Engineer: The starting design is a 78-residue minibinder against a HIT family protein from Bacteroidota.

Target: MASIFSRIIAGEIPCYRVAETERAIAFLDIRPLTEGHTLVVPKAEVDSIFDLDSQDYQAVFDLVRAVAEAQKAVVPCTRIGLTVLGFEVPHAHVHVVPLRSEADLNFANPKLQLDSLELEGIAKRLRAAILVESL

Starting design: MKRLNVEVPVEPDDTDNSIRRRQMKKAAKALAKNGEASKMIFTWEKLPNGDLEATIVFKGRVYVFRREGNVYVLYLVR

Predicted complex (target, then binder):
């Protein structure tokens, strides 16, 4: 059975798309730790990020960098934090999280309650920033 | 904007945009040589009229697919 991320990639489930490359996709986390919290996901359905082949591994982190640069331009934050967990979805993904402090990167924290208009607005600003920042 | 010689037909039954996304990604490969397609970054924007506009960043340049009648035409923006 395909993972929820593979279904998003196939277009079967909607998401707040930020960017896409040949091998990877970026979309907003709908249970975000902070504004702009984004997932970067390989299109290959591989459970552990460290089991990805070299091309997919590199593609994920190339897109992570593009997302992080866009986040710095769009979201009030001091730094961009990264984490890989993978307990809930057996499909490799990198959390790319705008941070104001170390405490912001704690999955025990309450998640932001953003509605669809707020999420779409954030995604739209990140998409525009990717075009500018990736030149 | 400079019109490029890359076109994608409009598919009238493409209600979830899956055909459009697939065709535009495939057609954009004309911008790339030998494995460089992996460096293209696509963003997708739904226009007020319901069309889906693809914007591509590749090698420091921006391209866009824009609808012209029954085709989407690729343009170099900058």
């Amino acid at each position: 059975m395909a993972s929820i991320f593979s279904r998003i990639i196939a277009g079967e489930i909607p998401c707040y798309r930020v960017a896409e490359t040949e091998r990877a996709i970026a979309f907003l986390d709908i249970r975000p730790l902070t504004e702009g919290h984004t997932l970067v996901v390989p299109k290959a359905e591989v459970d552990s990020i460290f089991d990805l082949d070299s091309q997919d591994y590199q593609a994920v982190f190339d897109l992570v960098r593009a997302v992080a640069e866009a986040q710095k331009a769009v979201v009030p934050c001091t730094r961009i934090g990264l984490t890989v967990l993978g307990f809930e979805v057996p499909h490799a993904h990198v959390h790319v999280v705008p941070l104001r402090s170390e405490a912001d990167l704690n999955f025990a924290n309450p998640k932001l309650q953003l509605d669809s208009l707020e999420l779409e607005g954030i995604a739209k600003r990140l998409r525009a920033a990717i075009l500018v920042e990736s030149l | 904007m400079k019109r490029l010689n890359v076109e994608v037909p409009v598919e009238p039954d493409d209600t979830d945009n899956s055909i459009r996304r697939r065709q535009m990604k495939k057609a954009a490969k004309a911008l790339a040589k030998n494995g460089e397609a992996s460096k293209m970054i696509f963003t997708w924007e739904k226009l007020p009229n319901g069309d889906l506009e693809a914007t591509i960043v590749f090698k420091g340049r921006v391209y866009v697919f824009r609808r012209e009648g029954n085709v989407y035409v690729l343009y170099l923006v900058r």

How does it sit?

Analyst: The binder's second strand pairs backbones with the target at Glu20, while its first helix lies nearby. Its sheet also covers the target's last helix, around Arg127 and Leu131. All structures and outcomes here are model predictions, and experiments might disagree.

Engineer: Binder Arg21 sits near the target's similarly charged Arg17, and Ser38 hydrogen-bonds through its backbone to target Glu22. Can Arg21Ala/Ser38Asp be regarded as beneficial?

Analyst: No, it is predicted to be highly detrimental. No reliable placement emerges. Aspartate may repel that glutamate, though either substitution could be responsible.

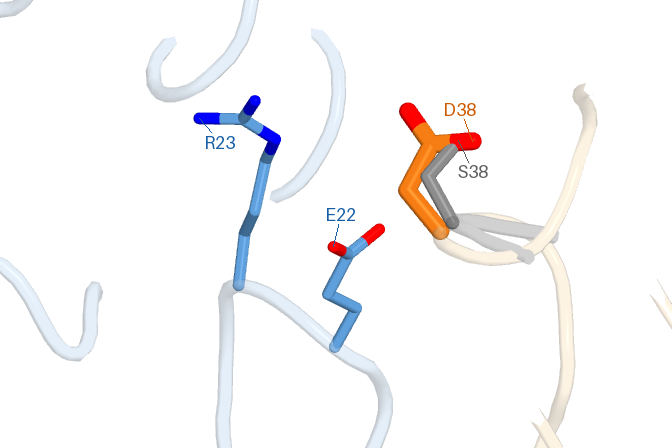
Ser38Asp overlaid on the earlier pose near target Glu22 and Arg23, with the old side chain gray, the new orange and target residues blue. Only one of the repeated predictions is pictured each time, with dashes for its possible hydrogen bonds; the description keeps to bonds found in a majority of the models.

Engineer: Binder Asp16 grazes target Gly11, Phe42 pairs backbones with target Glu20, and Glu45 forms salt bridges with target Lys124 and Arg127. Does Asp16Glu/Phe42Asn/Glu45Lys leave binding intact?

Analyst: Yes, essentially untouched in the prediction, so it isn't adopted. Binder Glu16 and Lys45 hold no lasting contacts, but Asn42 keeps the pairing and adds a hydrogen bond. Those salt bridges seem dispensable here.

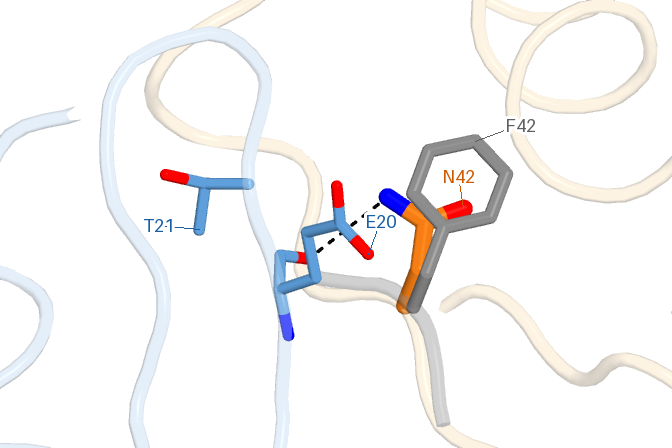
Phe42Asn beside target Glu20 and Thr21.

Engineer: Binder Arg21 neighbors target Arg17, and loop residue Met40 brushes target Glu20 through Glu22. Is Arg21Ala/Met40Phe worth it?

Analyst: Probably not; binding is predicted to fall sharply, with no dependable pose. Both steps containing Arg21Ala go badly, suggesting the arginine matters despite its charge, but neither isolates it.

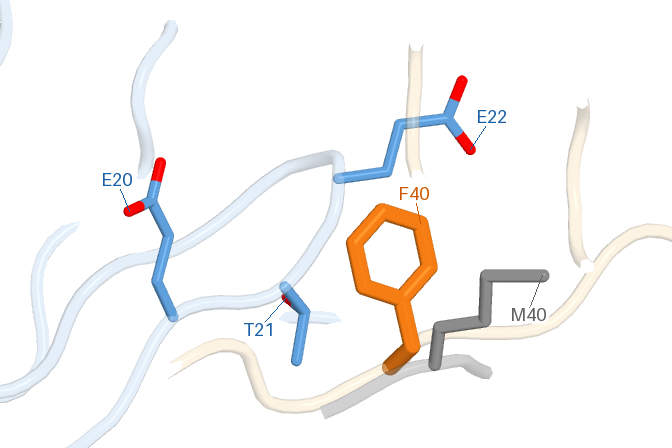
Met40Phe overlaid on the earlier pose near target Glu20, Thr21 and Glu22.

Engineer: Binder Lys33 makes no regular contact, Glu45 bridges to target Lys124 and Arg127, and Val57 rests against target Leu131 and Ser134. Would Lys33Arg/Glu45Asp/Val57Leu be a step backward?

Analyst: Yes, modelled binding worsens greatly, and the pose becomes uncertain. Leucine may crowd the target helix or suit the strand less than valine.

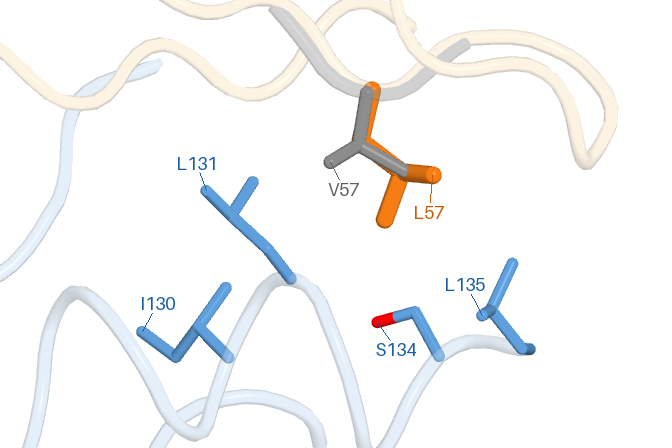
Val57Leu with target Ile130, Leu131, Ser134 and Leu135.

Engineer: Binder Trp44 hydrogen-bonds to target Glu20 and, through backbone, Arg127; Val57 meets target Leu131 and Ser134. Trp44Arg/Val57Tyr: good idea or bad?

Analyst: Bad idea; predicted binding drops. Binder Arg44 keeps the backbone bond but loses the one to Glu20 and approaches target Arg17, while Tyr57 loses target Leu131. Repulsion and poorer packing could both contribute.

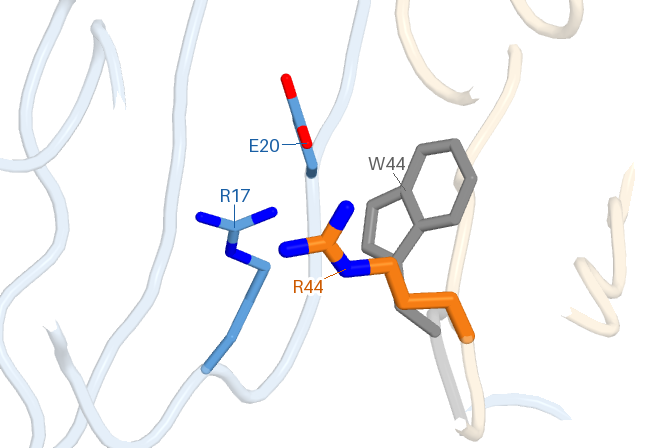
Trp44Arg near target Arg17 and Glu20.

Engineer: Binder Lys25 forms a salt bridge with target Glu20, near target Lys43, and Glu45 pairs with target Lys124 and Arg127. Does Lys25Arg/Glu45Lys hurt binding?

Analyst: Yes, it is predicted to hurt badly, leaving no trustworthy pose. Reversing the charge at 45 could repel the target, but that was tolerated earlier, so the combination may matter.

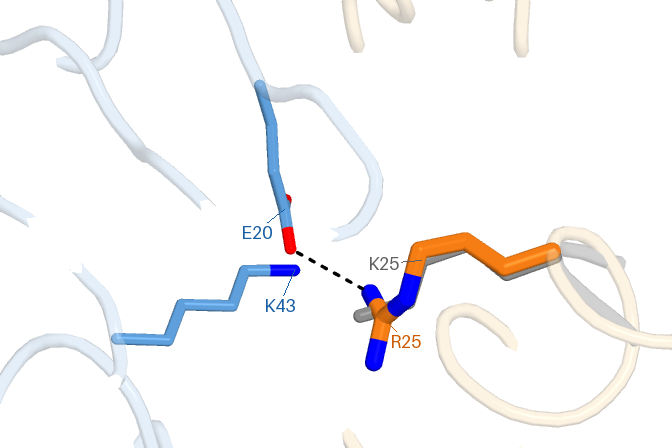
Lys25Arg near target Glu20 and Lys43.

Engineer: Take binder Glu45, with its salt bridges, and Val57, against target Leu131 and Ser134. Can Glu45Ser/Val57Leu be considered beneficial?

Analyst: No, it is computed to be very detrimental, without a settled placement. Every replacement of Val57 so far is larger and accompanies a loss, hinting at limited room.

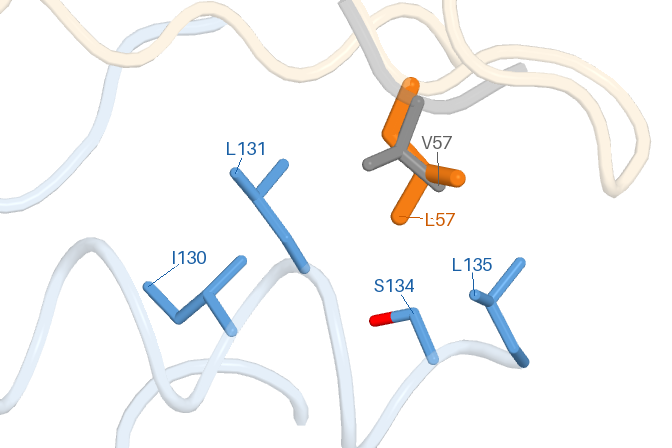
Val57Leu beside target Ile130, Leu131, Ser134 and Leu135.

Engineer: Binder Phe42 lies against target Glu20 and pairs with its backbone; Glu45 reaches target Lys124 and Arg127. Does Phe42Thr/Glu45Tyr leave binding intact?

Analyst: Yes, predicted binding is about the same, and the starting design stays. Binder Thr42 preserves the pairing, Tyr45 disengages, and Asn17 picks up target Ala10 and Gly11. The backbone at 42 apparently matters more than the ring.

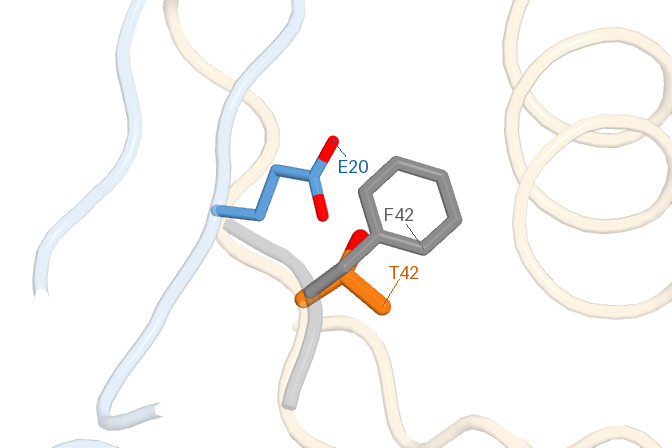
Phe42Thr beside target Glu20.

Engineer: Binder Met40 skims target Glu20 through Glu22, and Val62, on the fourth strand, touches target Leu135. Is Met40Asn/Val62Ile worth it?

Analyst: Probably not; a steep fall is expected. The binder finds no convincing position, and the old contacts don't explain why.

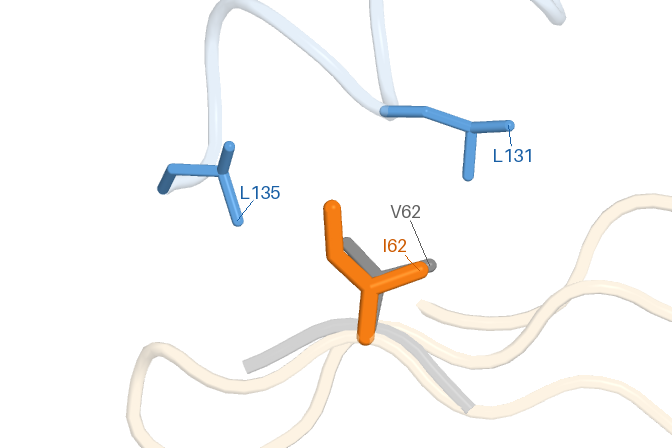
Val62Ile overlaid on the earlier pose near target Leu131 and Leu135.

Engineer: Binder Ile41 lightly touches several target residues, including Ala19, Thr21 and Ile130, while Glu45 holds its salt bridges. Would Ile41Ala/Glu45Val be a step backward?

Analyst: Yes, a long one in the prediction, with the pose unresolved. Since Glu45 is sometimes replaceable, I suspect alanine leaves a hydrophobic gap at 41.

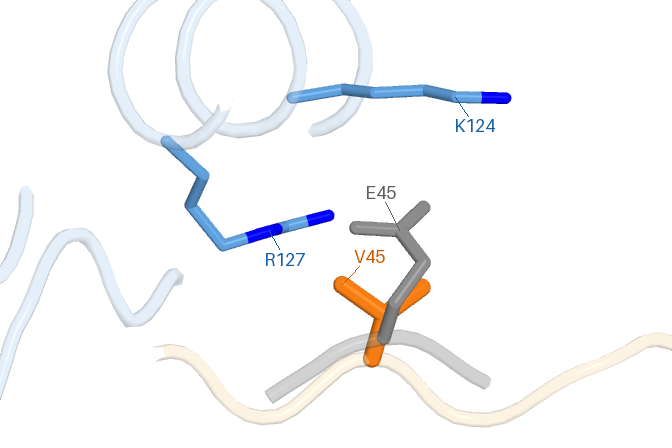
Glu45Val overlaid on the earlier pose near target Lys124 and Arg127.

Engineer: Binder Phe42 pairs with target Glu20, and Arg78 just reaches target Leu135. Phe42Arg/Arg78Tyr: good idea or bad?

Analyst: Bad idea; modelled binding drops heavily, and no pose is credible. Smaller polar residues are tolerated at 42, so a long cation may fit poorly, though Arg78Tyr could contribute.

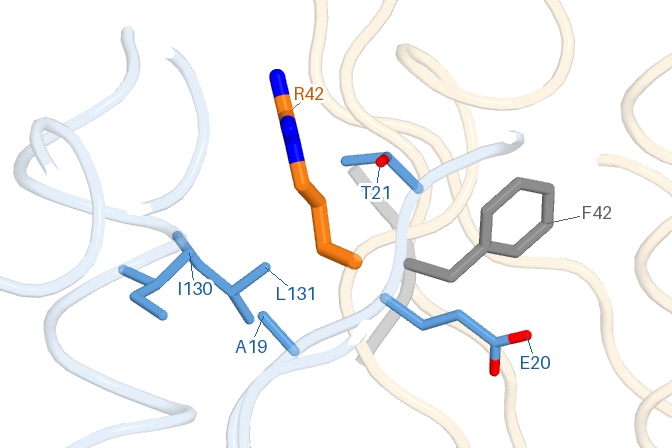
Phe42Arg overlaid on the earlier pose near target Ala19, Glu20, Thr21, Ile130 and Leu131.

Engineer: Binder Arg21 is near target Arg17, Lys29 grazes target Glu22, and Thr55 contacts target Leu131. Does Arg21Lys/Lys29Glu/Thr55Ser hurt binding?

Analyst: Yes, severely by prediction; the placement becomes unreliable. Binder Glu29 might repel target Glu22, and Ser55 offers the leucine less surface.

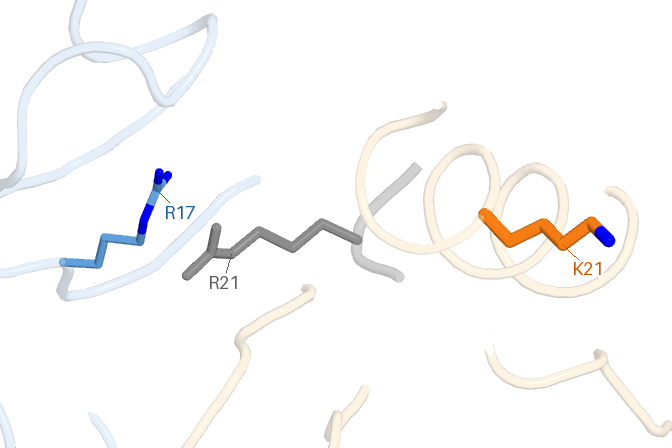
Arg21Lys overlaid on the earlier pose near target Arg17.

Engineer: Binder Lys25 bridges to target Glu20, and Thr55 leans on target Leu131. Can Lys25Arg/Thr55Asn be regarded as beneficial?

Analyst: Yes, it is predicted to be beneficial and becomes the best design so far. Both positions keep their contacts, and binder Thr43 gains target Ile130. The sheet may seat better, but neither substitution can claim sole credit.

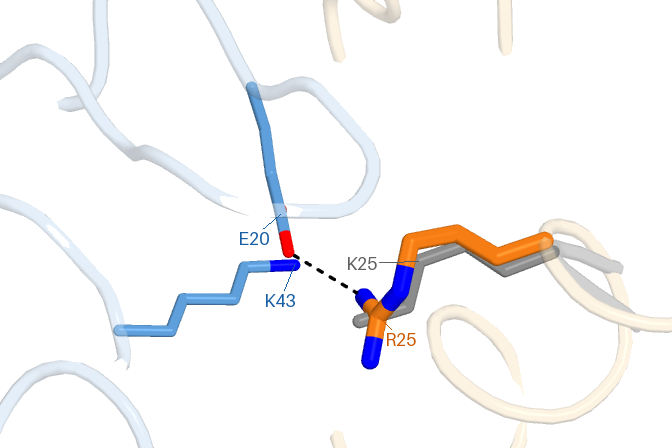
Lys25Arg with target Glu20 and Lys43.

Engineer: On that design, binder Met40 brushes target Glu20 through Glu22, and Trp44 bonds to target Glu20 and Arg127. Does Met40Arg/Trp44Tyr leave binding intact?

Analyst: Yes, and predicted binding improves, so both carry forward. Binder Arg40 forms a salt bridge with target Glu22, Tyr44 keeps only the backbone bond to target Arg127, and Asn17 engages target Ala10 and Gly11. These additions may outweigh the lost bond.

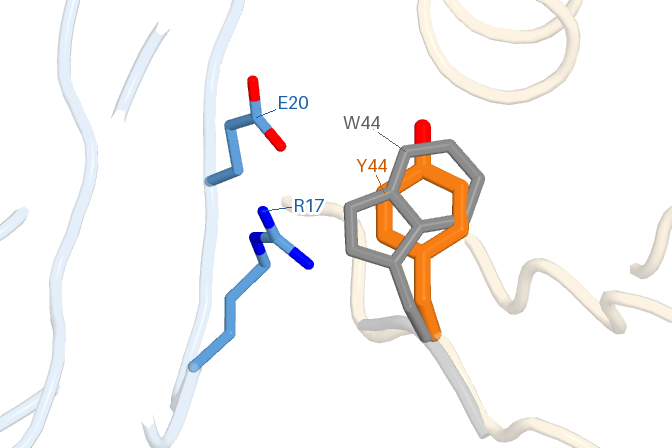
Trp44Tyr near target Arg17 and Glu20.

Engineer: Binder Asn17 now bonds to target Ala10's backbone and touches Gly11, while Tyr44 and Glu45 both hold target Arg127. Is Asn17His/Tyr44Trp/Glu45Asp worth it?

Analyst: Probably, yes. A gain is predicted, and all three are kept. Binder His17 retains the bond and also rests on target Ala10, Trp44 lies against target Arg17 and Glu20, and Asp45 keeps the salt bridge. Binder Arg21 now pairs with target Glu20. The rings plausibly bury more surface.

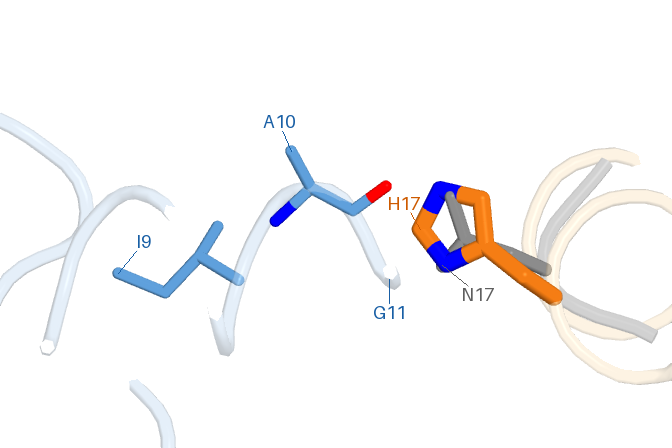
Asn17His beside target Ile9, Ala10 and Gly11.

Engineer: Binder Arg22 and Arg66 have no persistent target contacts, while Arg40 bridges to target Glu22. Would Arg22Lys/Arg40Met/Arg66Lys be a step backward?

Analyst: No, a predicted step forward, giving the best design so far. The lysines stay uninvolved, Met40 gives up the bridge, and binder Ser38 regains its backbone bond to target Glu22. That bridge seems unnecessary, but the contacts don't fully explain the gain.

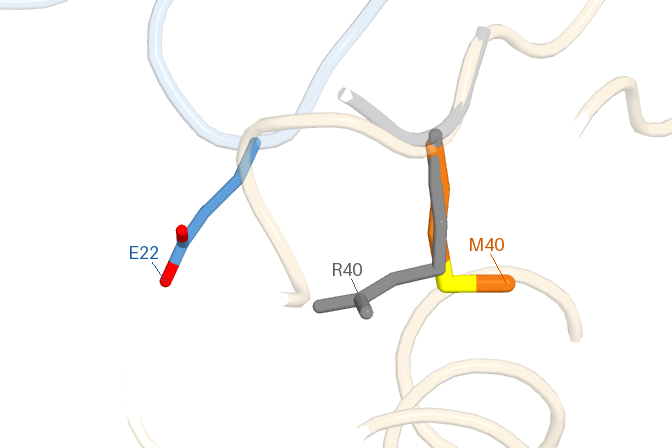
Arg40Met near target Glu22.

Engineer: Binder Arg21 pairs with target Glu20, Asp45 with target Arg127, and Val62 touches target Leu135. Arg21Tyr/Asp45Asn/Val62Leu: good idea or bad?

Analyst: Neither, really. Predicted binding holds steady, so nothing is adopted. Binder Tyr21 disengages, Asn45 hydrogen-bonds to target Arg127, and Leu62 keeps target Leu135, which binder Val57 now also reaches. Extra packing may offset the lost salt bridges.

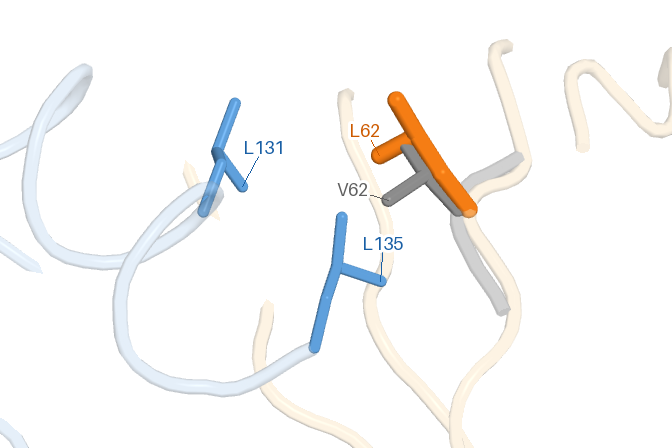
Val62Leu beside target Leu131 and Leu135.

Engineer: Binder Asn55 sits against target Leu131, and Arg61 skims target Leu135. Does Asn55Met/Arg61Trp hurt binding?

Analyst: Yes, it hurts modelled binding greatly. Both local contacts persist and binder Arg25 bridges to target Glu20, but binder His17 loses target Ala10 and Gly11. The added bulk may tilt the binder away from that patch.

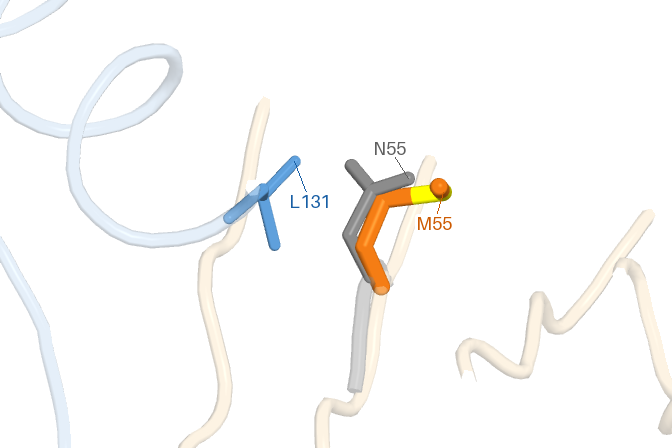
Asn55Met beside target Leu131.

Engineer: Binder His17 holds target Ala10 and Gly11, Thr43 nestles among target Ala19, Arg127 and Ile130, and Arg78 grazes target Leu131 and Leu135. Can His17Gly/Thr43Ala/Arg78Leu be regarded as beneficial?

Analyst: No, it is predicted to be detrimental and isn't kept. Binder Gly17 and Leu78 lose touch, Ala43 retains only target Arg127, and Arg21 loses its salt bridge. Shrinking 17 and 43 probably sacrifices useful packing, and glycine may loosen the helix.

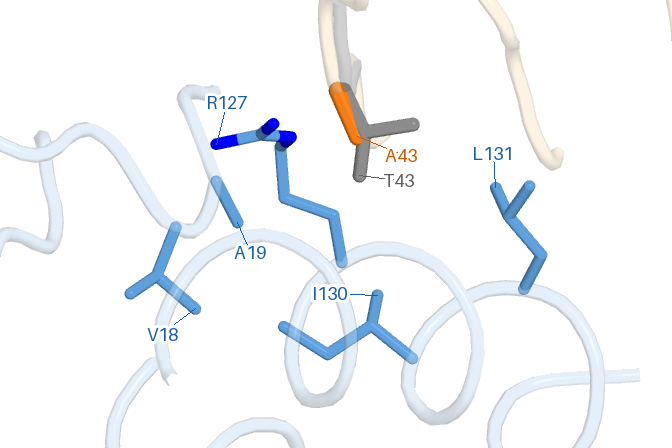
Thr43Ala near target Val18, Ala19, Arg127, Ile130 and Leu131.

Engineer: Which design is best overall?

Analyst: The one carrying Asn17His/Arg22Lys/Lys25Arg/Glu45Asp/Thr55Asn/Arg66Lys, with Met40 and Trp44 restored. It is predicted to bind far better than the start, with a confidently modelled interface.

Final design: MKRLNVEVPVEPDDTDHSIRRKQMRKAAKALAKNGEASKMIFTWDKLPNGDLEANIVFKGRVYVFKREGNVYVLYLVR

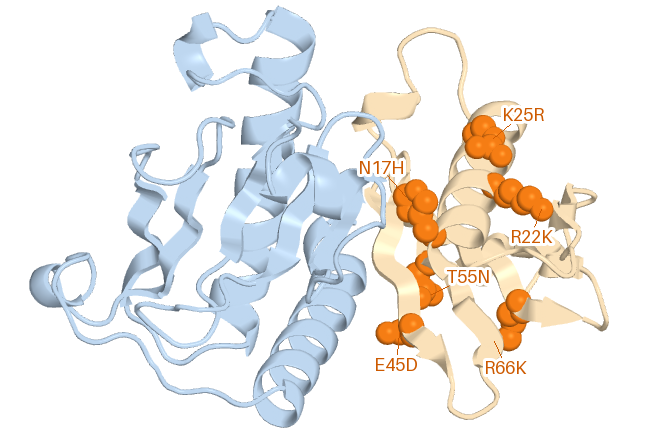
The final complex, with the target pale blue, the binder pale orange and side chains differing from the start as orange spheres.

Engineer: What does this target want from a binder?

Analyst: The predictions favor a strand that pairs with target Glu20 through binder position 42, where phenylalanine, asparagine and threonine all serve. Around it, they favor hydrophobic Ile41 against target Thr21, Thr43 between target Ala19 and Ile130, and aromatic Trp44 over target Arg17 and Glu20. On the binder's helix, His17 supplies a hydrogen bond and a ring for target Ala10 and Gly11. Compact Asn55 and Val57, with aliphatic Val62 or Leu62, suit target Leu131 through Leu135. Salt bridges from binder positions 21 and 45 fit the target's charges but appear negotiable.

The predictions disfavor extra bulk at binder positions 55 and 57, trimming 17, 21, 41 or 43, acids facing target Glu22, and arginine at 42 or 44. Because every step combines substitutions, each of these preferences remains an inference.